The starting design is an 84-residue helical minibinder set against a sugar-binding protein from Pseudomonas.

Starting design: MSEEEKKAEEEVREIAEKMKELKKMMASIDASPEIYDLFMMAVRLYEKAKKEGLKEKKKILKKIKNLLSIISILLEKAKEAQAQ

Target: MQGRLSESINARGEQTHFRYDARGYLIESERPDGRIDRYEVDAAGQLMRYIDPAQKKLQFRYNRSGRVVERLDASG

Here is the predicted structure of the unmutated complex.
């Protein structure tokens, strides 16, 4: 169990912060300018929803093979 | 080598192939620095996984698969935006 932080420094010397859930899946990226990407994952670690820094949402559905079969934005 | 070790090594090879595919796509669409940051994290985890014993390796491989799925979706989104 952990809400662990880690850091990455890009080619411009700027840090991006990454946050993981207790299972070890990435759930948040914070850019050097403070803009945040959020990732919602299911029990299998598949990305169910992506939320960009402008709060626009993309939702994903998967078949039994784990392949993306549908992508839904905020307008549907 | 045990069956569990063989499966983990298969996953390492599959991950390496996926990483090669994504790296080519990132270069072809001039992917953003944020996507490269996530990819470099996957690279670091991949190198760490190769050095770990089976239990820790399996945990790291799950993290890598999660990162690669995120990178794949961000690249698809970026590719669609450039097609306009």
């Amino acid at each position: 169990m952990q809400g662990r932080l880690s850091e990455s420094i890009n080619a411009r010397g700027e840090q991006t912060h990454f946050r993981y859930d207790a299972r070890g899946y990435l759930i948040e990226s914070e850019r050097p300018d403070g803009r945040i990407d959020r990732y919602e994952v299911d029990a299998a670690g598949q990305l169910m929803r992506y939320i960009d820094p402008a709060q626009k949402k993309l939702q994903f559905r998967y078949n039994r093979s784990g392949r993306v079969v549908e992508r839904l934005d905020a307008s549907g | 080598m045990s069956e569990e070790e063989k499966k983990a090594e298969e996953e390492v090879r599959e991950i390496a192939e996926k990483m090669k595919e994504l790296k080519k796509m990132m270069a072809s669409i001039d992917a953003s620095p944020e996507i490269y940051d996530l990819f470099m994290m996957a690279v670091r985890l991949y190198e760490k996984a190769k050095k770990e014993g089976l239990k820790e390796k399996k945990k790291i491989l799950k993290k890598i698969k999660n990162l690669l799925s995120i990178i794949s979706i961000l690249l698809e989104k970026a590719k669609e935006a450039q097609a306009q």

Binder helix 2 rests L38 and M41 on target F18. Helix 3 runs across target Y25, L26, Y39, L47, Y50 and F60, ending in salt bridges to target D52 and R71. All structures and binding effects here are computed, not measured.

The first mutant is I70R+E80Q. In the starting design, the initial parent, binder I70 lies against target L26 and Y39, and E80 pairs with target R71. With these mutations, the modelled complex seems more loosely bound. No reliable pose emerges, possibly because arginine brings a charge into a nonpolar patch.

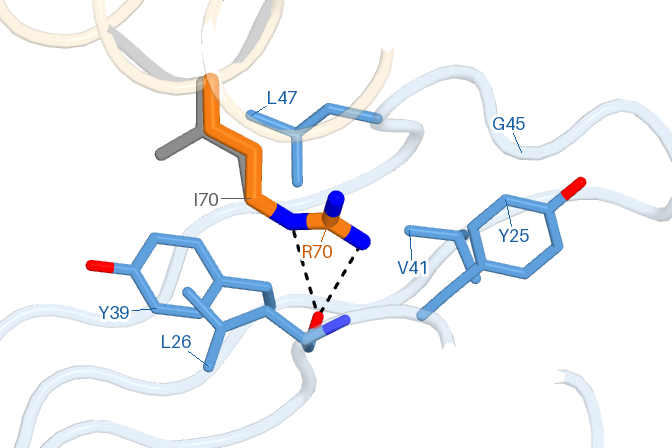
I70R near target L26, Y39 and L47, with the old side chain gray, the new one orange and target residues blue. Here and below, any dashes link polar atoms that lie close in one sampled model; the text follows the consensus of the predictions, so the two can differ.

M41L+E80Q alters the same salt bridge, along with the methionine resting on target F18. Against the parent, the prediction reads about equivalent, so the parent stays. Binder L41 still meets F18, while Q80 only grazes R71. Binder E34 gains a salt bridge to target R31, and K77 leaves target Y50. The charge at position 80 looks dispensable, which points to I70R as the earlier problem.

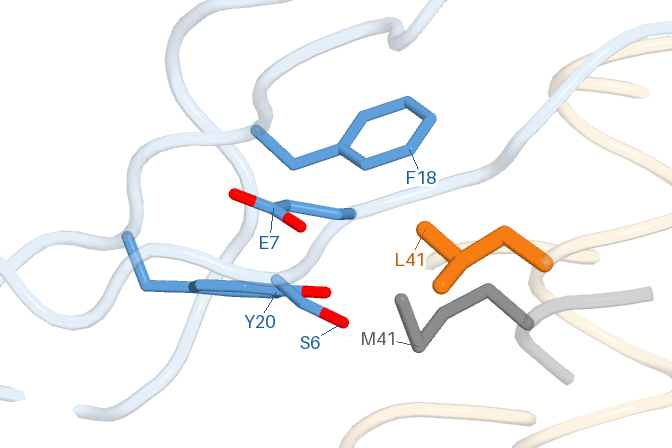
M41L beside target F18 and Y20.

The binder is next changed by L38I+I70V, where L38 touches target F18 and I70 touches target L26 and Y39. What follows is a predicted gain in binding, and this mutant becomes the parent. Both new residues keep those partners, while binder K63 loses target G24. The contacts do not explain the gain, and neither mutation can be credited alone.

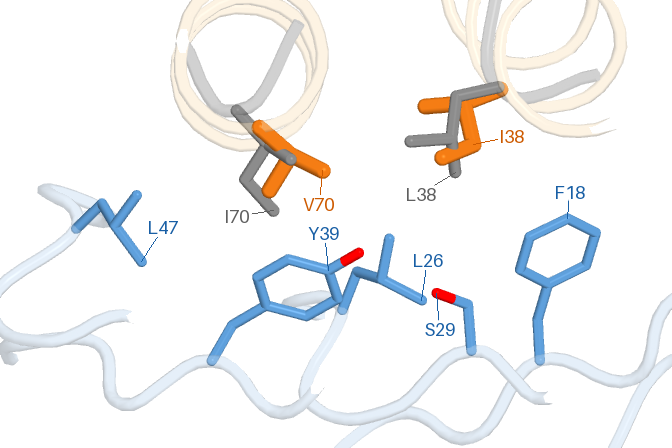
L38I+I70V among target F18, L26 and Y39.

In D37L+N66F, binder D37 starts out hydrogen-bonded to target S8 and touching F18. Binder N66 lies on target Y25 and G45 and hydrogen-bonds to the L26 backbone. With this pair, the modelled complex seems far more tightly bound, and both mutations carry forward. L37 meets target S8, T16 and F18, and F66 nestles among target Y25, L26, V41 and L47. Among other shifts, binder K63 gains a hydrogen bond to the target R23 backbone and E80 loses its salt bridge. Burying a ring plausibly outweighs the lost polar contacts, though its share is not isolated.

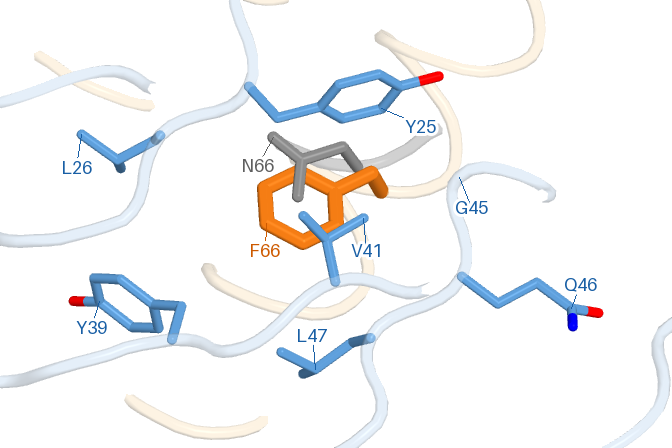
N66F with target Y25, L26, V41 and L47.

K63P+E76V replaces that lysine, which also touches target Y25, and the glutamate paired with target R71. Mutant versus parent: predicted far worse. P63 keeps Y25 but lacks the hydrogen bond, and V76 has no lasting partner. Either loss could matter, as could proline's tendency to disrupt a helix.

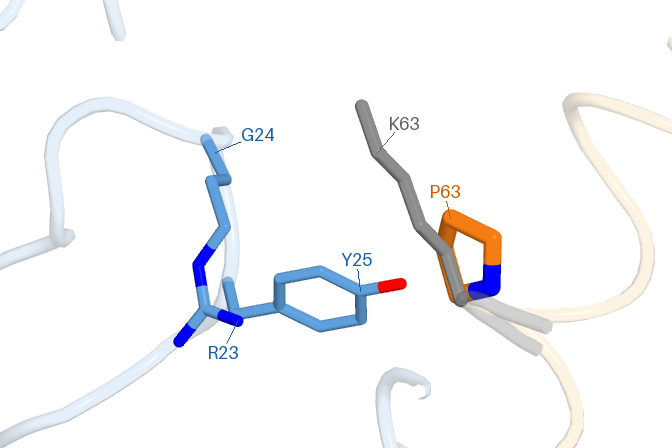
K63P next to target R23, G24 and Y25.

The binder is changed by I73S, at a helix 3 residue seated on target Y50 and F60. A large impairment of predicted binding follows. The mutant cannot be placed with confidence, and serine is probably too small and polar to cover these rings.

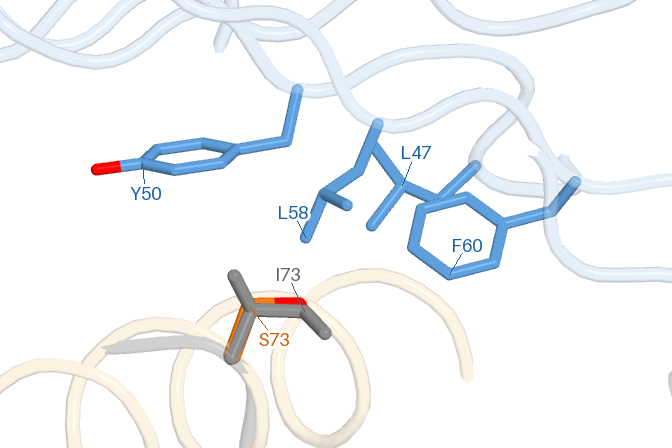
I73S laid onto the parent's pose, near target Y50 and F60.

I73D+K77R changes the same isoleucine together with a lysine leaning on target Y50. With these mutations, the computed complex seems far more loosely bound. Again there is no dependable pose. A carboxylate against aromatic rings is a likely cost, while the part played by R77 is unresolved.

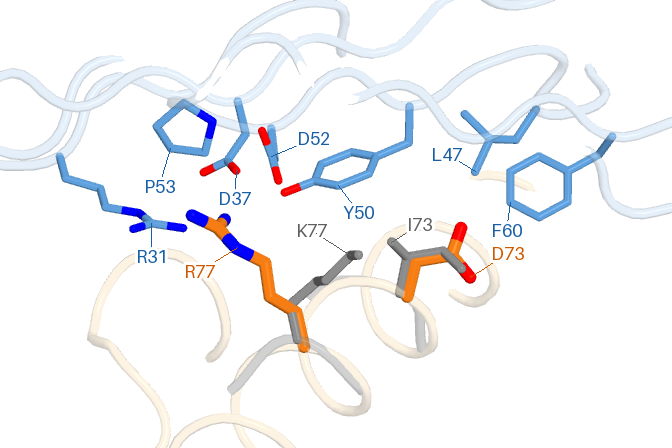
I73D+K77R laid onto the parent's pose, with target Y50, D52 and F60.

V70L lengthens a binder valine that now touches target Y39. Relative to the parent, the prediction is worse. L70 reaches target L26, Y39 and L47, but binder S69 loses L47, and M41 trades target Y20 for L5. Wider contact need not mean better fit: leucine branches farther from the backbone and may nudge the helices out of place.

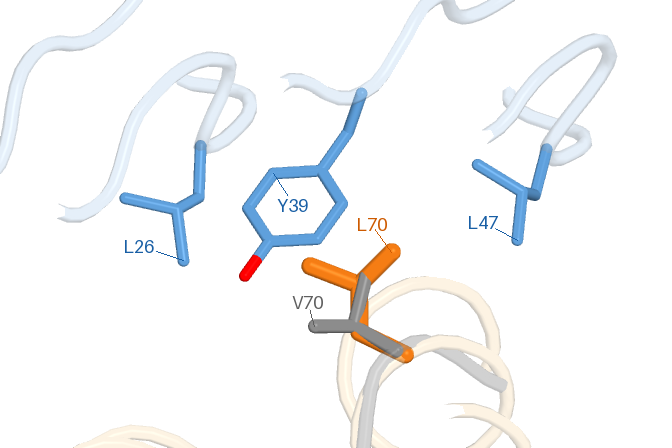
V70L facing target L26, Y39 and L47.

The binder is changed by I73V+L74I, where I73 covers target Y50 and F60, and L74 meets target D37 and Y50. The predicted result is a steep loss of binding. V73 keeps its partners, and I74 touches target Y39 and Y50. Binder E80 regains target R71, and M41 again swaps target Y20 for L5. These contacts do not account for so large a drop, though exact shape around Y50 may matter.

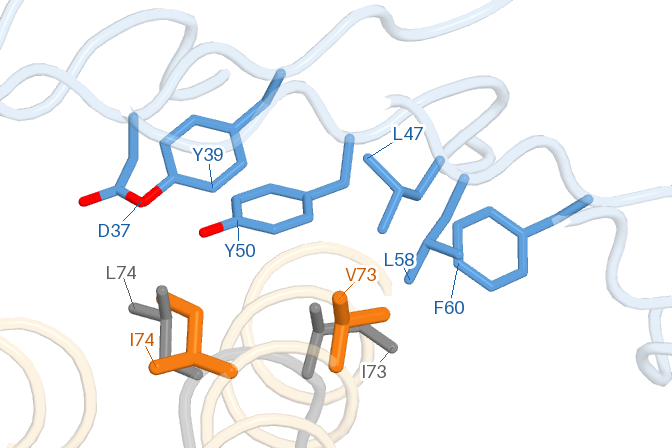
I73V+L74I against target D37, Y39, Y50 and F60.

F66L removes the binder ring lodged among target Y25, L26, V41 and L47. With leucine there, the modelled complex seems much more loosely bound. Its placement is uncertain. Nonpolar character alone appears insufficient, and the site probably needs the broad, flat face of phenylalanine.

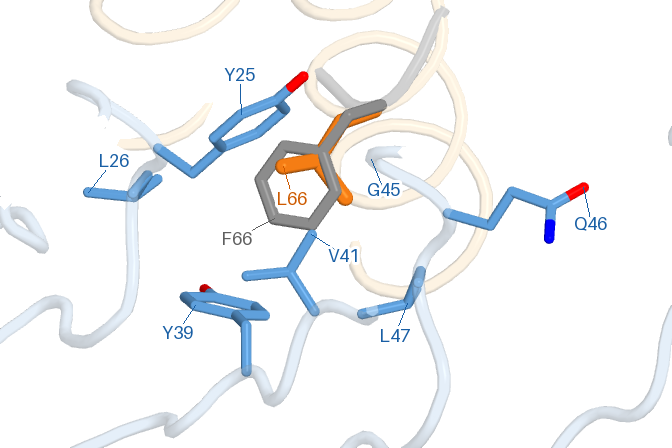
F66L laid onto the parent's pose, amid target Y25, L26, V41 and L47.

L37A trims a helix 2 residue touching target S8, T16 and F18. Mutant versus parent: predicted better, and adopted. A37 retains only F18, while binder E34 now settles on T16. A small side chain may let the helix sit more comfortably on the target's strands.

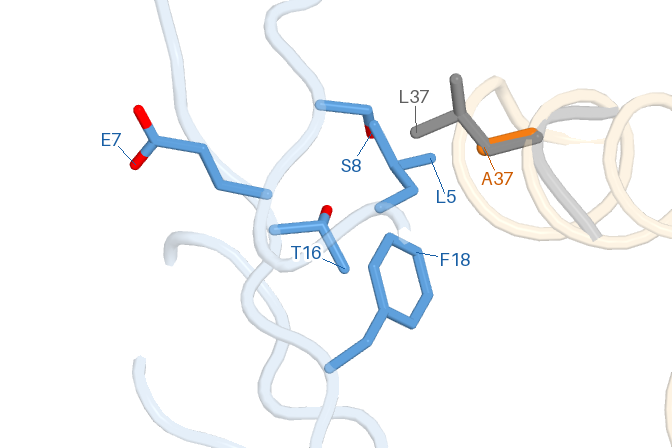
L37A over target S8, T16 and F18.

The binder is changed by K62Y+F66M. K62 only brushes target Y25, A44 and G45, whereas F66 fills the site formed by target Y25, L26, V41 and L47. What follows is a severe impairment of computed binding. No trustworthy pose is found. Loss of the ring is the likelier cause given F66L, although Y62 may contribute.

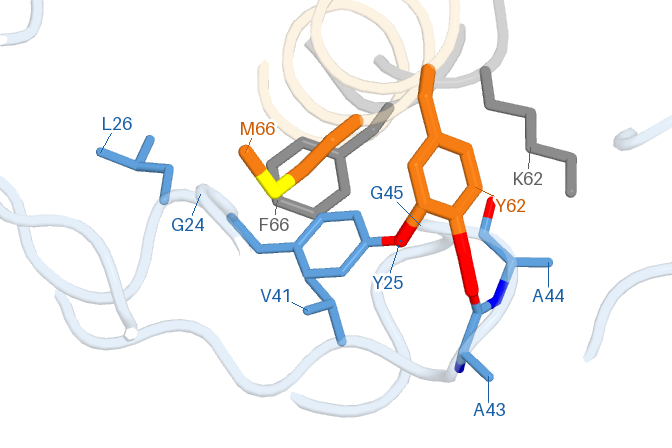
K62Y+F66M near target Y25, L26, V41, A44 and G45.

S69M+V70I enlarges neighbours on helix 3, with S69 touching target L47 and V70 touching target Y39. With both, the modelled complex seems more tightly bound, making this the new parent. M69 spans target L47, F60 and V68, and I70 meets Y39 and L47. Binder L74 and K77 let go of target Y39 and Y50, respectively. Methionine plausibly covers nonpolar surface beyond serine's reach, but the restored isoleucine may help too.

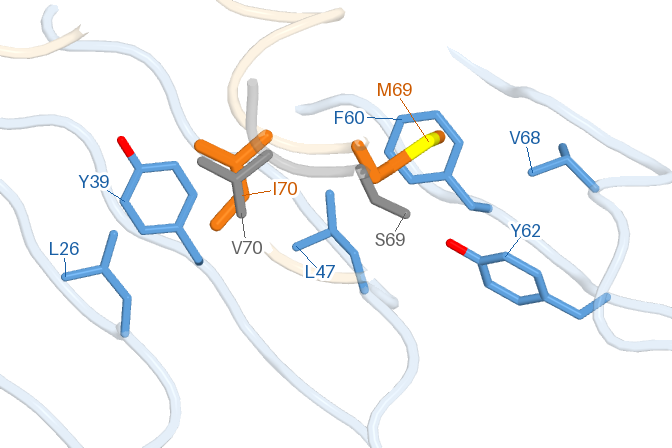
S69M+V70I with target Y39, L47, F60 and V68.

I70F puts a ring where the binder's isoleucine meets target Y39 and L47. Against the parent, the prediction reads far worse. There is no firm pose to inspect. Taken with V70L, this suggests a tight space suited to the compact, beta-branched valine and isoleucine.

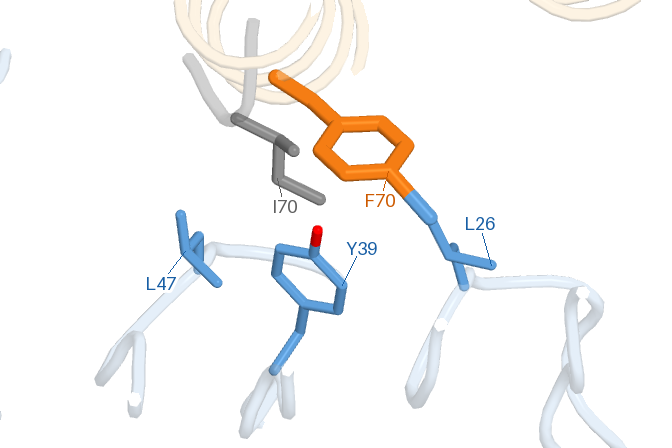
I70F beside target L26, Y39 and L47.

The binder is changed by E34D+I38A on helix 2. E34 touches target T16 and pairs with R31, close to the like charge of target D37, while I38 lies on target F18 and L26. Predicted binding falls sharply. D34 keeps the salt bridge and the nearby like charge but loses T16, and A38 makes no stable contact. Binder P33 and I70 lose target P32 and L47, respectively, while K77 regains target Y50. A gap at position 38 is a plausible cause, though the shorter acid may share the blame.

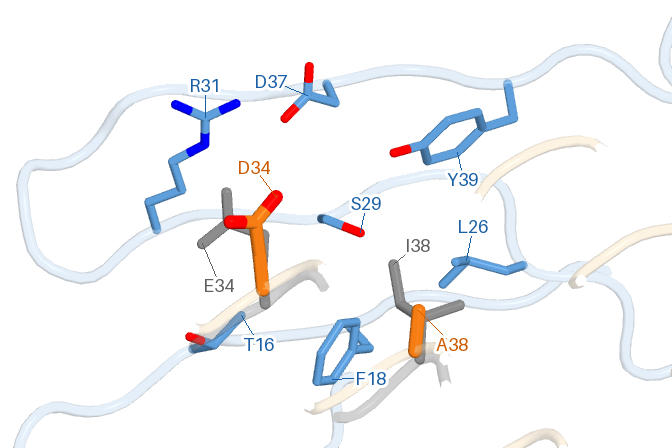
E34D+I38A among target T16, F18, L26 and R31.

D30W+L67M alters a binder loop aspartate with no regular target partner and a helix 3 leucine resting on target L26. With this pair, the computed complex seems more loosely bound. Neither new residue holds a contact. Binder P33 moves from target E14 and P32 to N10, and M41 loses target Y20, among other shifts. Losing the leucine's fit on L26 may be the cost, but an effect of the loop mutation cannot be excluded.

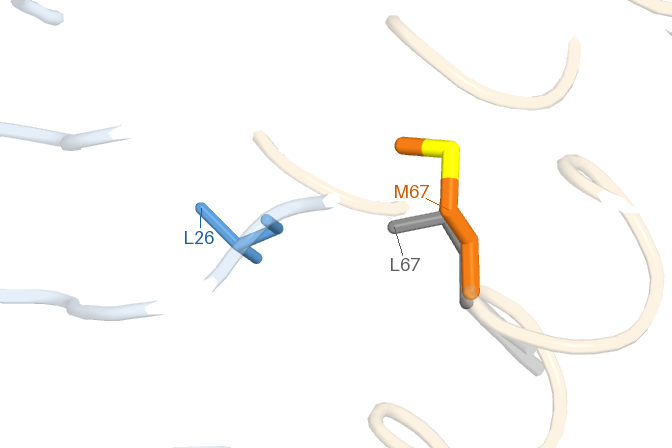
L67M next to target L26.

The best design overall is the parent established by S69M+V70I. It differs from the start by D37A+L38I+N66F+S69M, with position 70 back at isoleucine. It is predicted to bind far better than the start, through a confidently modelled interface.

Final design: MSEEEKKAEEEVREIAEKMKELKKMMASIDASPEIYAIFMMAVRLYEKAKKEGLKEKKKILKKIKFLLMIISILLEKAKEAQAQ

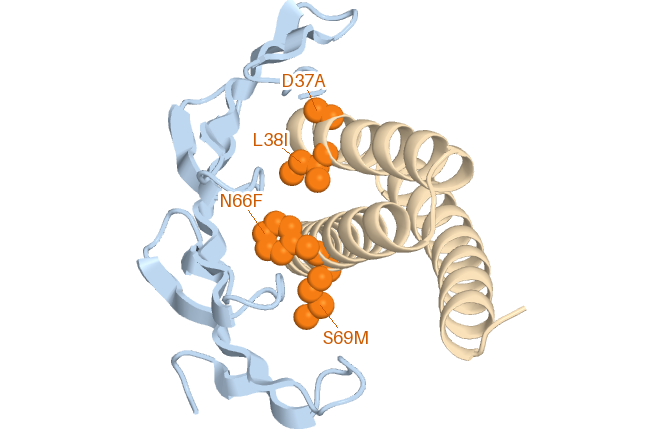
The whole final complex, with the target pale blue, the binder pale orange and side chains that differ from the start as orange spheres.

For this target, the predictions favor closely fitted nonpolar side chains along binder helix 3. They call for phenylalanine at 66 among target Y25, L26, V41 and L47, isoleucine or valine at 70 against target Y39, and isoleucine at 73 on target Y50 and F60. Paired mutations also support methionine at 69, reaching target F60 and V68, and keeping leucine at 67 and 74. On helix 2, they favor a small alanine at 37 beside larger nonpolar residues at 38 and 41, all over target F18.

Around this core, the favored design keeps polar links from binder E34 to target R31, K63 to the target R23 backbone, and E76 to target R71, while the E80 salt bridge appears optional. The predictions argue against leucine or methionine at 66, against leucine, a ring or a charge at 70, and against smaller or polar residues at 73. Proline at 63 and shortened side chains at 34 and 38 are probably also best avoided.